Q: What is the target, and where does the binder sit?

A: It is a DUF3192 domain-containing protein from Segatella buccae, possibly just one domain. The binder, a nanobody, starts against its strands and neighbouring loops. Both the structures and the outcomes here come from computation, not measurement.

Q: I number each chain sequentially. The target is: MSRFAREPVKLGMTKSEVVAKMGTPFRTDTYMEGEKHIDVLYYKENLRVGVTPYDVTTTLLFEDGILKSIKQDDKLLQENSVKVDIDKK

The starting nanobody is: EVQLVESGGGLVRAGGSLRLSCAASLRIDPNRVHIMGWFRQDPGKEREFVAAISWSSGLISYPDSVKGRFTISKDNARNAVYLQMNNLKPEDTAVYYCAVQGLELGGAAVVRYWGQGTQVTVSS

Here is the predicted structure of the unmutated complex.
Amino acid sequence: MSRFAREPVKLGMTKSEVVAKMGTPFRTDTYMEGEKHIDVLYYKENLRVGVTPYDVTTTLLFEDGILKSIKQDDKLLQENSVKVDIDKK
Amino acid sequence: EVQLVESGGGLVRAGGSLRLSCAASLRIDPNRVHIMGWFRQDPGKEREFVAAISWSSGLISYPDSVKGRFTISKDNARNAVYLQMNNLKPEDTAVYYCAVQGLELGGAAVVRYWGQGTQVTVSS
């Protein structure tokens, strides 16, 4: 059981609650979908396992200020070189 | 809460092979990043990284000590990872622990869960 993470971000939280826990996102998209106000917040974090530094991007989607979706993706930390050393498929 | 169950340990002669399995009790969420893998430990020492695979991206990591001899793989349908250990050496003798690692949002900390361990003994 983790002793470091006590108050995780969960669906149903408000945007201000999430920002208080996560800090400032590196990117925000804002638009209308019909009459719904959509915000998308993007966060980057590192997860080092052994010798591999995984670069994790977390994408949070809000409808009318309420968190509706959480998605995470990982890639190699050195994505700027656009090189893939292994066949993942 | 994730529960991890290791199997496949045992006694083998140097140069032999073993295959470890680790089954997770909970379904891995495909919308989240989980890095699964193996660590090993001699009595009285810190756990040593052995192998990892990202559940979502498939990216794999090994230390030099096992590269070329050990292969990690996953089975999405069974919620399991495997460690194929070839050309085993007496120094590979240890308790092998399965682990899963992820990020808890809002805590900014790596969360890691461990299995109970399985003994691997390599005799000369």
């Amino acid at each position: 059981m983790s002793r470091f993470a006590r108050e995780p971000v969960k669906l149903g939280m408000t945007k201000s609650e999430v920002v208080a826990k996560m800090g400032t996102p590196f990117r925000t998209d804002t638009y209308m979908e019909g009459e719904k106000h959509i915000d998308v917040l993007y966060y980057k974090e590192n997860l080092r396992v052994g010798v591999t530094p995984y670069d994790v991007t977390t994408t949070l989607l809000f409808e009318d200020g309420i968190l509706k979706s959480i998605k995470q993706d990982d890639k190699l930390l050195q994505e700027n070189s656009v090189k893939v050393d292994i066949d993942k498929k | 809460e994730v529960q991890l169950v290791e199997s496949g340990g045992g006694l083998v002669r140097a140069g032999g092979s073993l295959r470890l399995s680790c089954a997770a009790s909970l379904r891995i969420d495909p919308n989240r990043v989980h890095i699964m893998g193996w660590f090993r430990q001699d009595p009285g020492k810190e756990r040593e990284f052995v192998a990892a695979i990202s559940w979502s991206s498939g990216l794999i990591s090994y230390p030099d000590s096992v590269k070329g001899r050990f292969t990690i793989s996953k089975d999405n349908a069974r919620n399991a990872v495997y460690l194929q250990m070839n050309n085993l050496k007496p120094e590979d003798t240890a308790v092998y622990y399965c682990a899963v690692q992820g990020l808890e949002l809002g805590g900014a900390a790596v969360v890691r869960y461990w299995g109970q361990g399985t003994q691997v003994t390599v005799s000369s």

Taking that as the first parent sequence, does the binder change Ser54Tyr+Gln101Asn+Gly102Leu favour binding or disfavour it?

A: It strongly disfavours predicted binding, leaving no reliable pose. In the parent, CDR2's Ser54 hydrogen-bonds to target Asp74, while in CDR3 Gln101 meets target Val49 and Gly102 grazes Leu47. Larger residues at 54 and 102 may crowd the site.

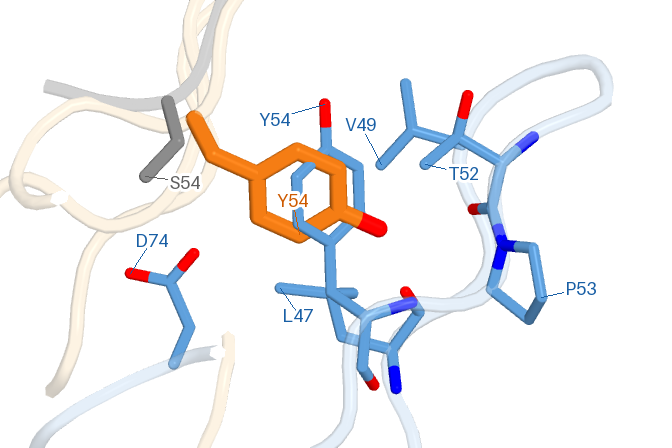
Ser54Tyr laid onto the parent's pose near target Tyr54 and Asp74, with the old side chain gray, the new orange and target residues blue. Here and below, any dashes link polar atoms that lie close in one sampled model; the text goes by what most predictions agree on, which may be fewer bonds.

Q: With Ile35Leu, would the binder hold on more firmly?

A: No, far less firmly, with no dependable pose predicted. CDR1's Ile35 nestles against target Leu47, Val49 and Tyr54. Leucine is equally hydrophobic but branches differently, so shape probably matters.

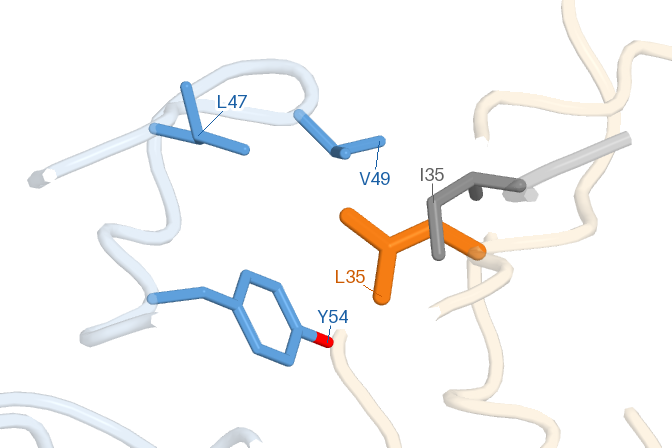
Ile35Leu beside target Leu47, Val49 and Tyr54.

Q: If we introduce Ile28Leu+Gln101Pro+Val111Pro, should we expect improvement?

A: No, expect a steep decline and an unresolved pose. Of these, only Gln101 had a steady contact, with target Val49. The prolines may distort CDR3.

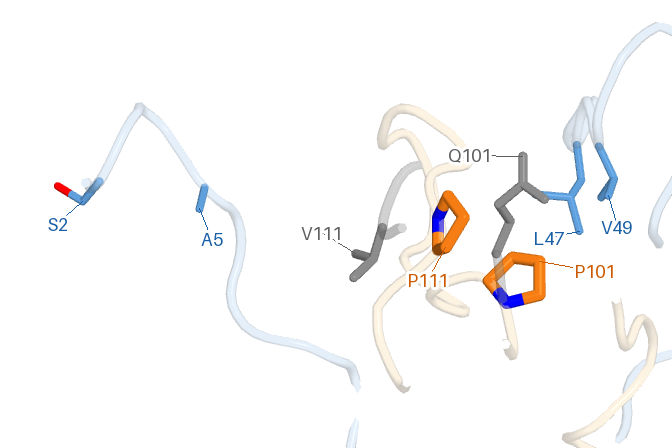
Gln101Pro and Val111Pro near target Ala5, Leu47 and Val49.

Q: Is Ile28Phe+Gly102Ser+Gly106Asp a stronger binder than the parent sequence?

A: Yes, it is predicted stronger and becomes the parent. CDR3's Asp106 rests against target Pro8, where glycine only skimmed nearby residues, and binder Ala108 reaches target Glu45. Contacts at 28 and 102 stay much the same. Replacing glycines may steady the loop, though no change is isolated.

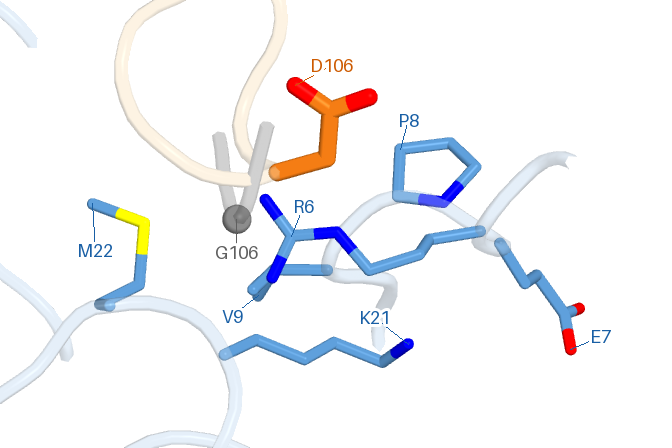
Gly106Asp near target Pro8, Val9 and Met22.

Q: True or false: Ser61Asn+Leu103Trp+Gly107Asn would boost affinity.

A: False; predicted affinity falls sharply and the pose shifts. Binder position 61 trades its hydrogen bond with target Thr52 for one to Val49's backbone, and 107 loses its faint contacts. Trp103 keeps target Glu45 but loses Leu47 and Val56, perhaps being too bulky.

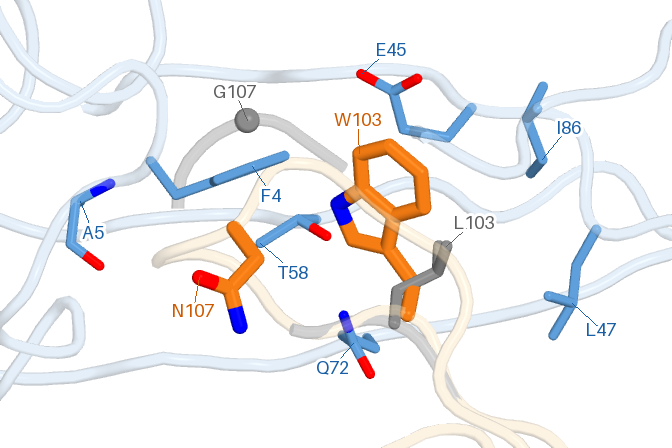
Leu103Trp and Gly107Asn near target Glu45, Leu47 and Thr58.

Q: Does Ile35Val+Gln101Leu+Asp106Asn favour binding?

A: It heavily disfavours predicted binding, and no trustworthy pose emerges. The original residues touched target Leu47, Val49, Tyr54 and Pro8. Valine may underfill Ile35's hydrophobic patch, but the other changes could contribute.

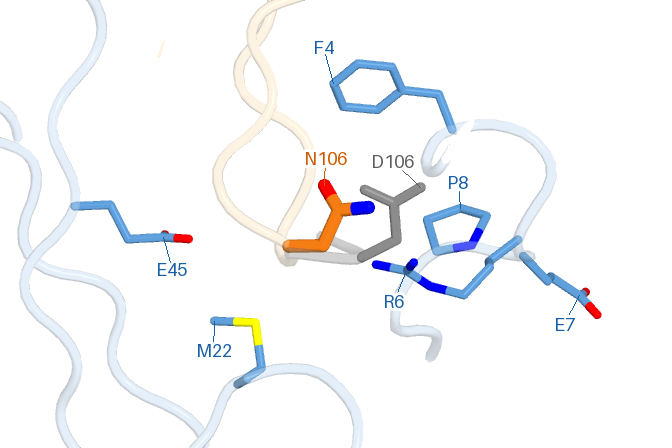
Asp106Asn near target Arg6, Glu7 and Pro8.

Q: Would Ser56Arg+Glu104Ile give a firmer hold?

A: Yes, firmer in the prediction, and both are kept. CDR2's Arg56 exchanges serine's bond to target Asp74 for a salt bridge with Asp73 and a hydrogen bond to Gln72's backbone, despite the like-charged Lys71 nearby. CDR3's Ile104 settles against target Pro8, which glutamate only brushed.

The pose shifts too: binder Val2 and Phe28 meet target Phe4, and binder Arg32 pairs with target Glu7, while binder Leu105 loses its backbone bond to target Val9. Either change could be responsible.

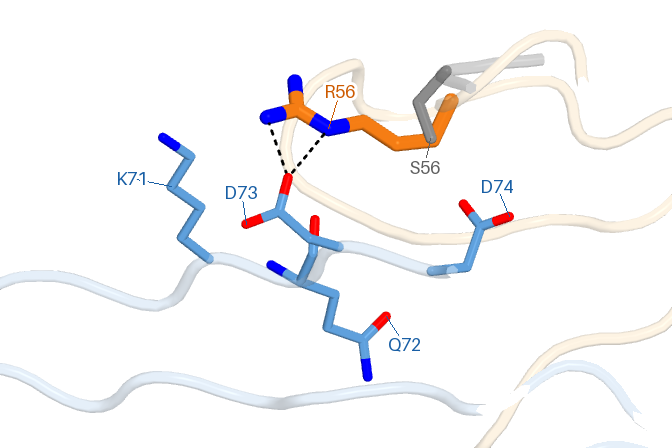
Ser56Arg beside target Lys71, Gln72, Asp73 and Asp74.

Q: Should we expect Leu59Asn to improve the binder?

A: No, expect no meaningful change, so the parent stays. This CDR2 position keeps its backbone bond to target Tyr54 and its contact with Leu76. A new hydrogen bond to Asp74 may offset losing Lys75.

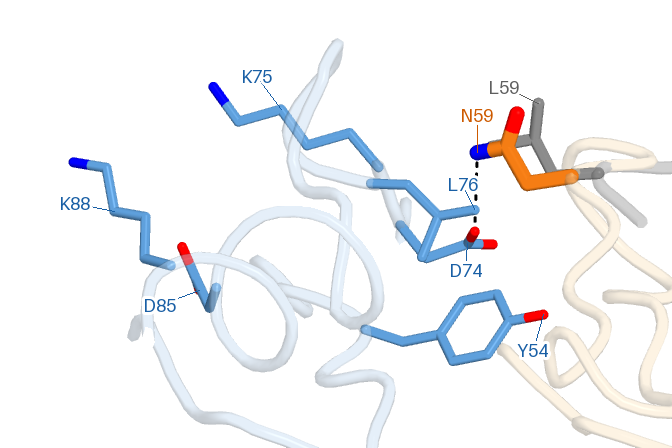
Leu59Asn near target Tyr54, Asp74, Lys75 and Leu76.

Q: Is Phe28Leu+Asn31Thr+Tyr113Gln stronger than the parent?

A: No, it is predicted weaker. Thr31 preserves the backbone bond to target Gln72, but binder positions 28 and 113 both let go of target Phe4, and the salt bridge to Glu7 disappears. Aromatic rings seem to suit Phe4.

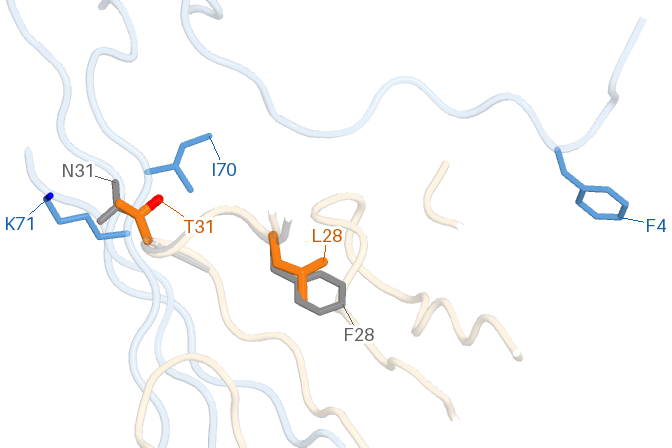
Asn31Thr and Phe28Leu near target Phe4, Ile70 and Lys71.

Q: True or false: Leu26Val+Leu105Phe would raise affinity.

A: False; computed affinity drops steeply. CDR1's Val26 loses target Arg3. CDR3's Phe105 keeps target Val9 and Met22 and adds Tyr43, Glu45, Thr58 and Leu60, but leaves Glu7 and Ile70. Binder Val2 and Phe28 also release target Phe4, so local gains may cost contacts elsewhere.

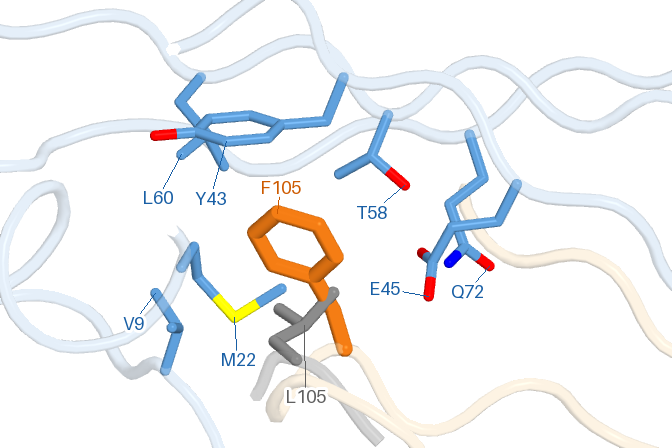
Leu105Phe among target Val9, Met22, Tyr43 and Leu60.

Q: Does Asn31His+Leu103Tyr favour binding or disfavour it?

A: It markedly disfavours modelled binding. His31 retains the backbone bond to target Gln72 and adds Lys71. Tyr103, like tryptophan earlier, loses target Leu47 and Val56, suggesting that large rings fit poorly there.

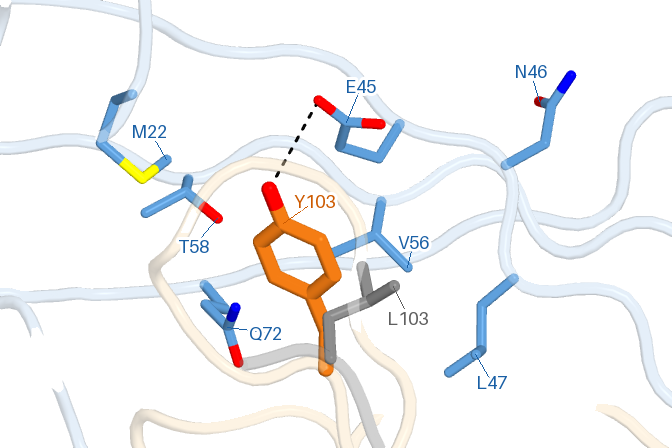
Leu103Tyr near target Glu45, Leu47 and Val56.

Q: Would Leu26Gln+Asn31Tyr+Ile35Arg make the binder hold more firmly?

A: No, far less firmly, with no credible pose predicted. These CDR1 positions contacted target Arg3, Gln72 and the Leu47 patch, respectively. A long, charged arginine plausibly mismatches that hydrophobic patch.

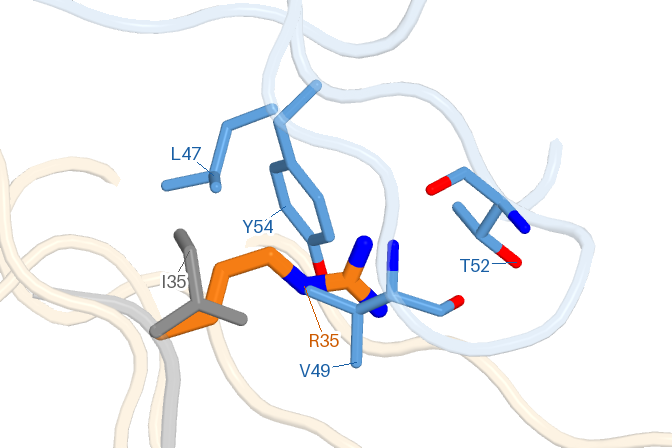
Ile35Arg laid onto the parent's pose beside target Leu47, Val49 and Tyr54.

Q: If we introduce Arg32Asn+Ile60Phe, should we expect improvement?

A: No, expect a large decline. Asn32 still touches target Gln72 but loses arginine's hydrogen bond to it and the Glu7 salt bridge. Binder Val2, Phe28 and His34 leave target Phe4. CDR2's position 60 remains marginal to the interface.

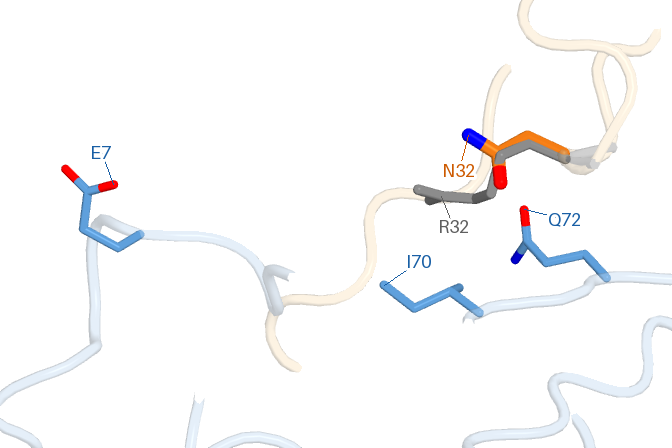
Arg32Asn near target Glu7, Ile70 and Gln72.

Q: Is Arg32Ser+Tyr113Leu a stronger binder?

A: No, it is predicted much weaker, in a shifted pose. Ser32 loses target Glu7 and scarcely reaches Gln72. Leu113 gives up tyrosine's packing and hydrogen bond with target Phe4. A new salt bridge from binder Asp106 to target Arg6 apparently cannot compensate.

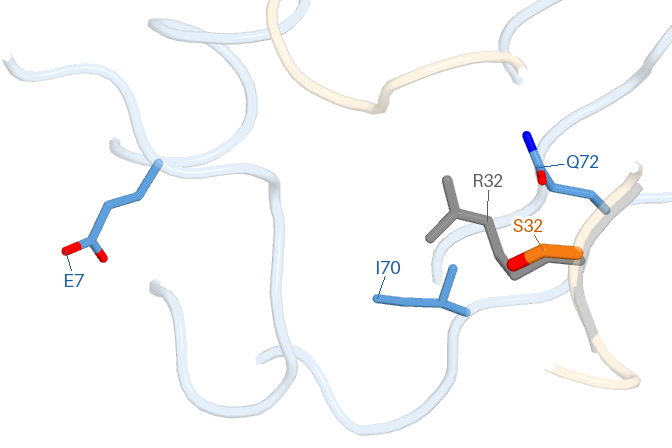
Arg32Ser near target Glu7, Ile70 and Gln72.

Q: True or false: Val33Tyr+Ser57Asn would boost affinity.

A: False; predicted affinity plunges and the pose becomes uncertain. CDR1's Val33 sat among target Val56, Gln72, Asp73 and Asp74, probably leaving little room for tyrosine. Asparagine may also disturb CDR2 Ser57's hydrogen bond to Asp74.

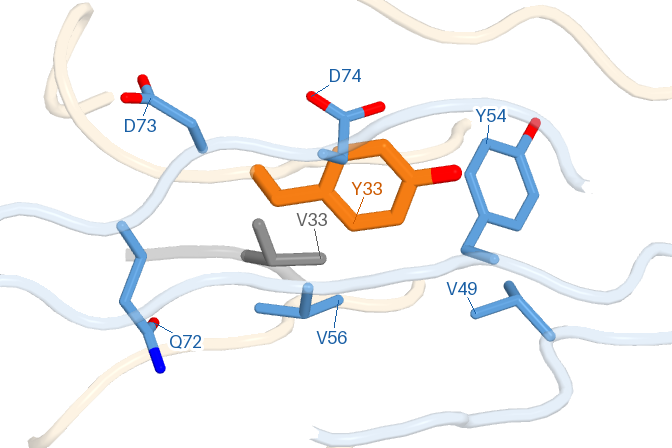
Val33Tyr among target Val56, Gln72, Asp73 and Asp74.

Q: Does Arg32Ala+Ile53Met favour binding?

A: It strongly disfavours predicted binding, and the pose moves. CDR2's position 53 only grazes target Tyr54 either way. Ala32 loses the bonds to target Glu7 and Gln72, and contacts with Phe4 fall away again. That recurring pattern suggests Arg32 helps secure the target's N-terminal loop, though it is never changed alone.

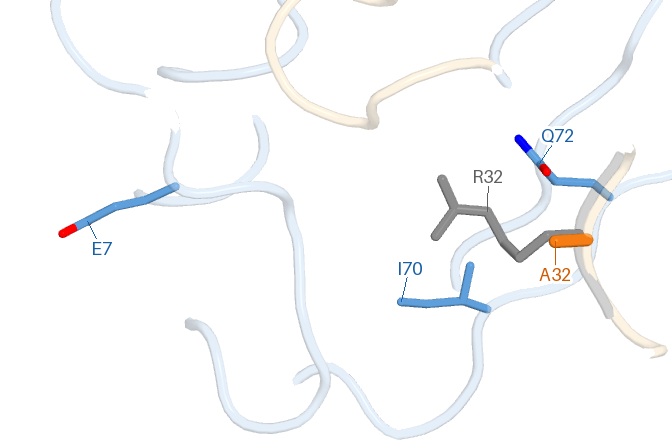
Arg32Ala near target Glu7, Ile70 and Gln72.

Q: Would Ala108Arg give a firmer hold?

A: Yes, a firmer one is predicted, and this becomes the parent. CDR3's alanine merely touched target Glu45. Arginine forms a salt bridge with it, lies against Tyr43 and hydrogen-bonds to Met22's backbone, so both length and charge seem useful. Binder Gln101 and Leu103 also gain hydrogen bonds, although Leu103 leaves target Leu47.

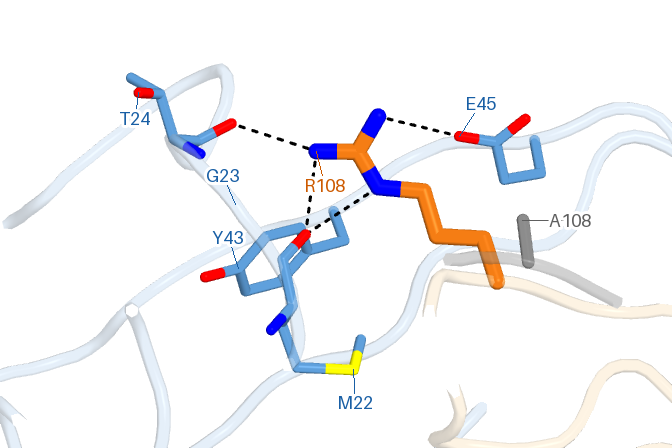
Ala108Arg beside target Met22, Tyr43 and Glu45.

Q: If we introduce Ser57Phe, should we expect improvement?

A: No, expect a large decline. The ring lies against target Asp73 and Asp74 but cannot replace serine's hydrogen bond to Asp74, probably a poor trade beside acidic groups. Contacts with target Arg3 and Ala5 are also lost.

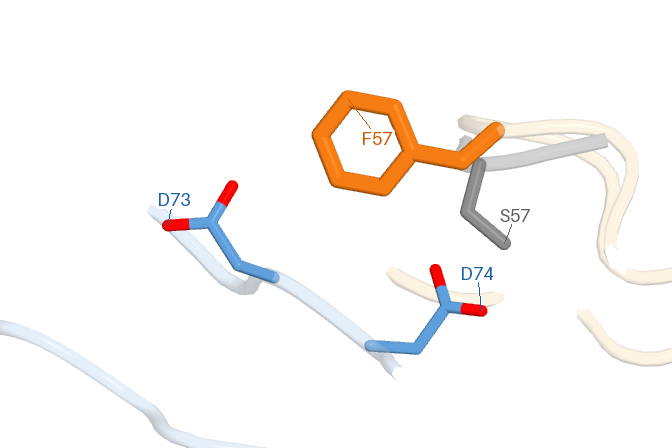
Ser57Phe beside target Asp73 and Asp74.

Q: Which design is best overall?

A: The one carrying Ile28Phe+Ser56Arg+Gly102Ser+Glu104Ile+Gly106Asp+Ala108Arg, predicted to bind far better than the start, with a confident interface. Its sequence is: EVQLVESGGGLVRAGGSLRLSCAASLRFDPNRVHIMGWFRQDPGKEREFVAAISWRSGLISYPDSVKGRFTISKDNARNAVYLQMNNLKPEDTAVYYCAVQSLILDGRAVVRYWGQGTQVTVSS

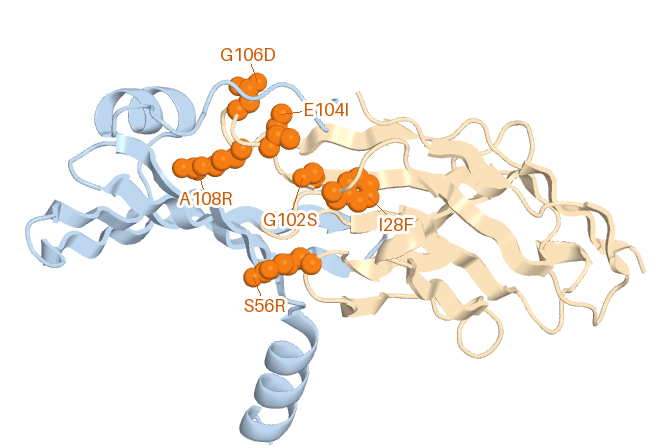
The final complex, with the target pale blue, the binder pale orange and side chains that differ from the start as orange spheres.

Q: What does this target want from a binder?

A: The predictions favour a snug aliphatic core: binder Ile35 against target Leu47, Val49 and Tyr54, binder Val33 and Leu103 by target Val56, and binder Leu105 by target Val9 and Met22. They favour arginines at binder positions 32, 56 and 108, facing target Glu7, Asp73 and Glu45 respectively. Small hydrogen-bonding serines at 54 and 57 suit target Asp74, and aromatic Phe28 and Tyr113 suit target Phe4. Position 59 accepts leucine or asparagine.

The clearest things to avoid are reshaping Ile35 and putting phenylalanine at 57. On evidence from combined changes, the predictions also disfavour shortening Arg32, dropping the rings beside target Phe4, adding prolines to CDR3, and placing large rings at binder positions 33, 54, 103 or 105.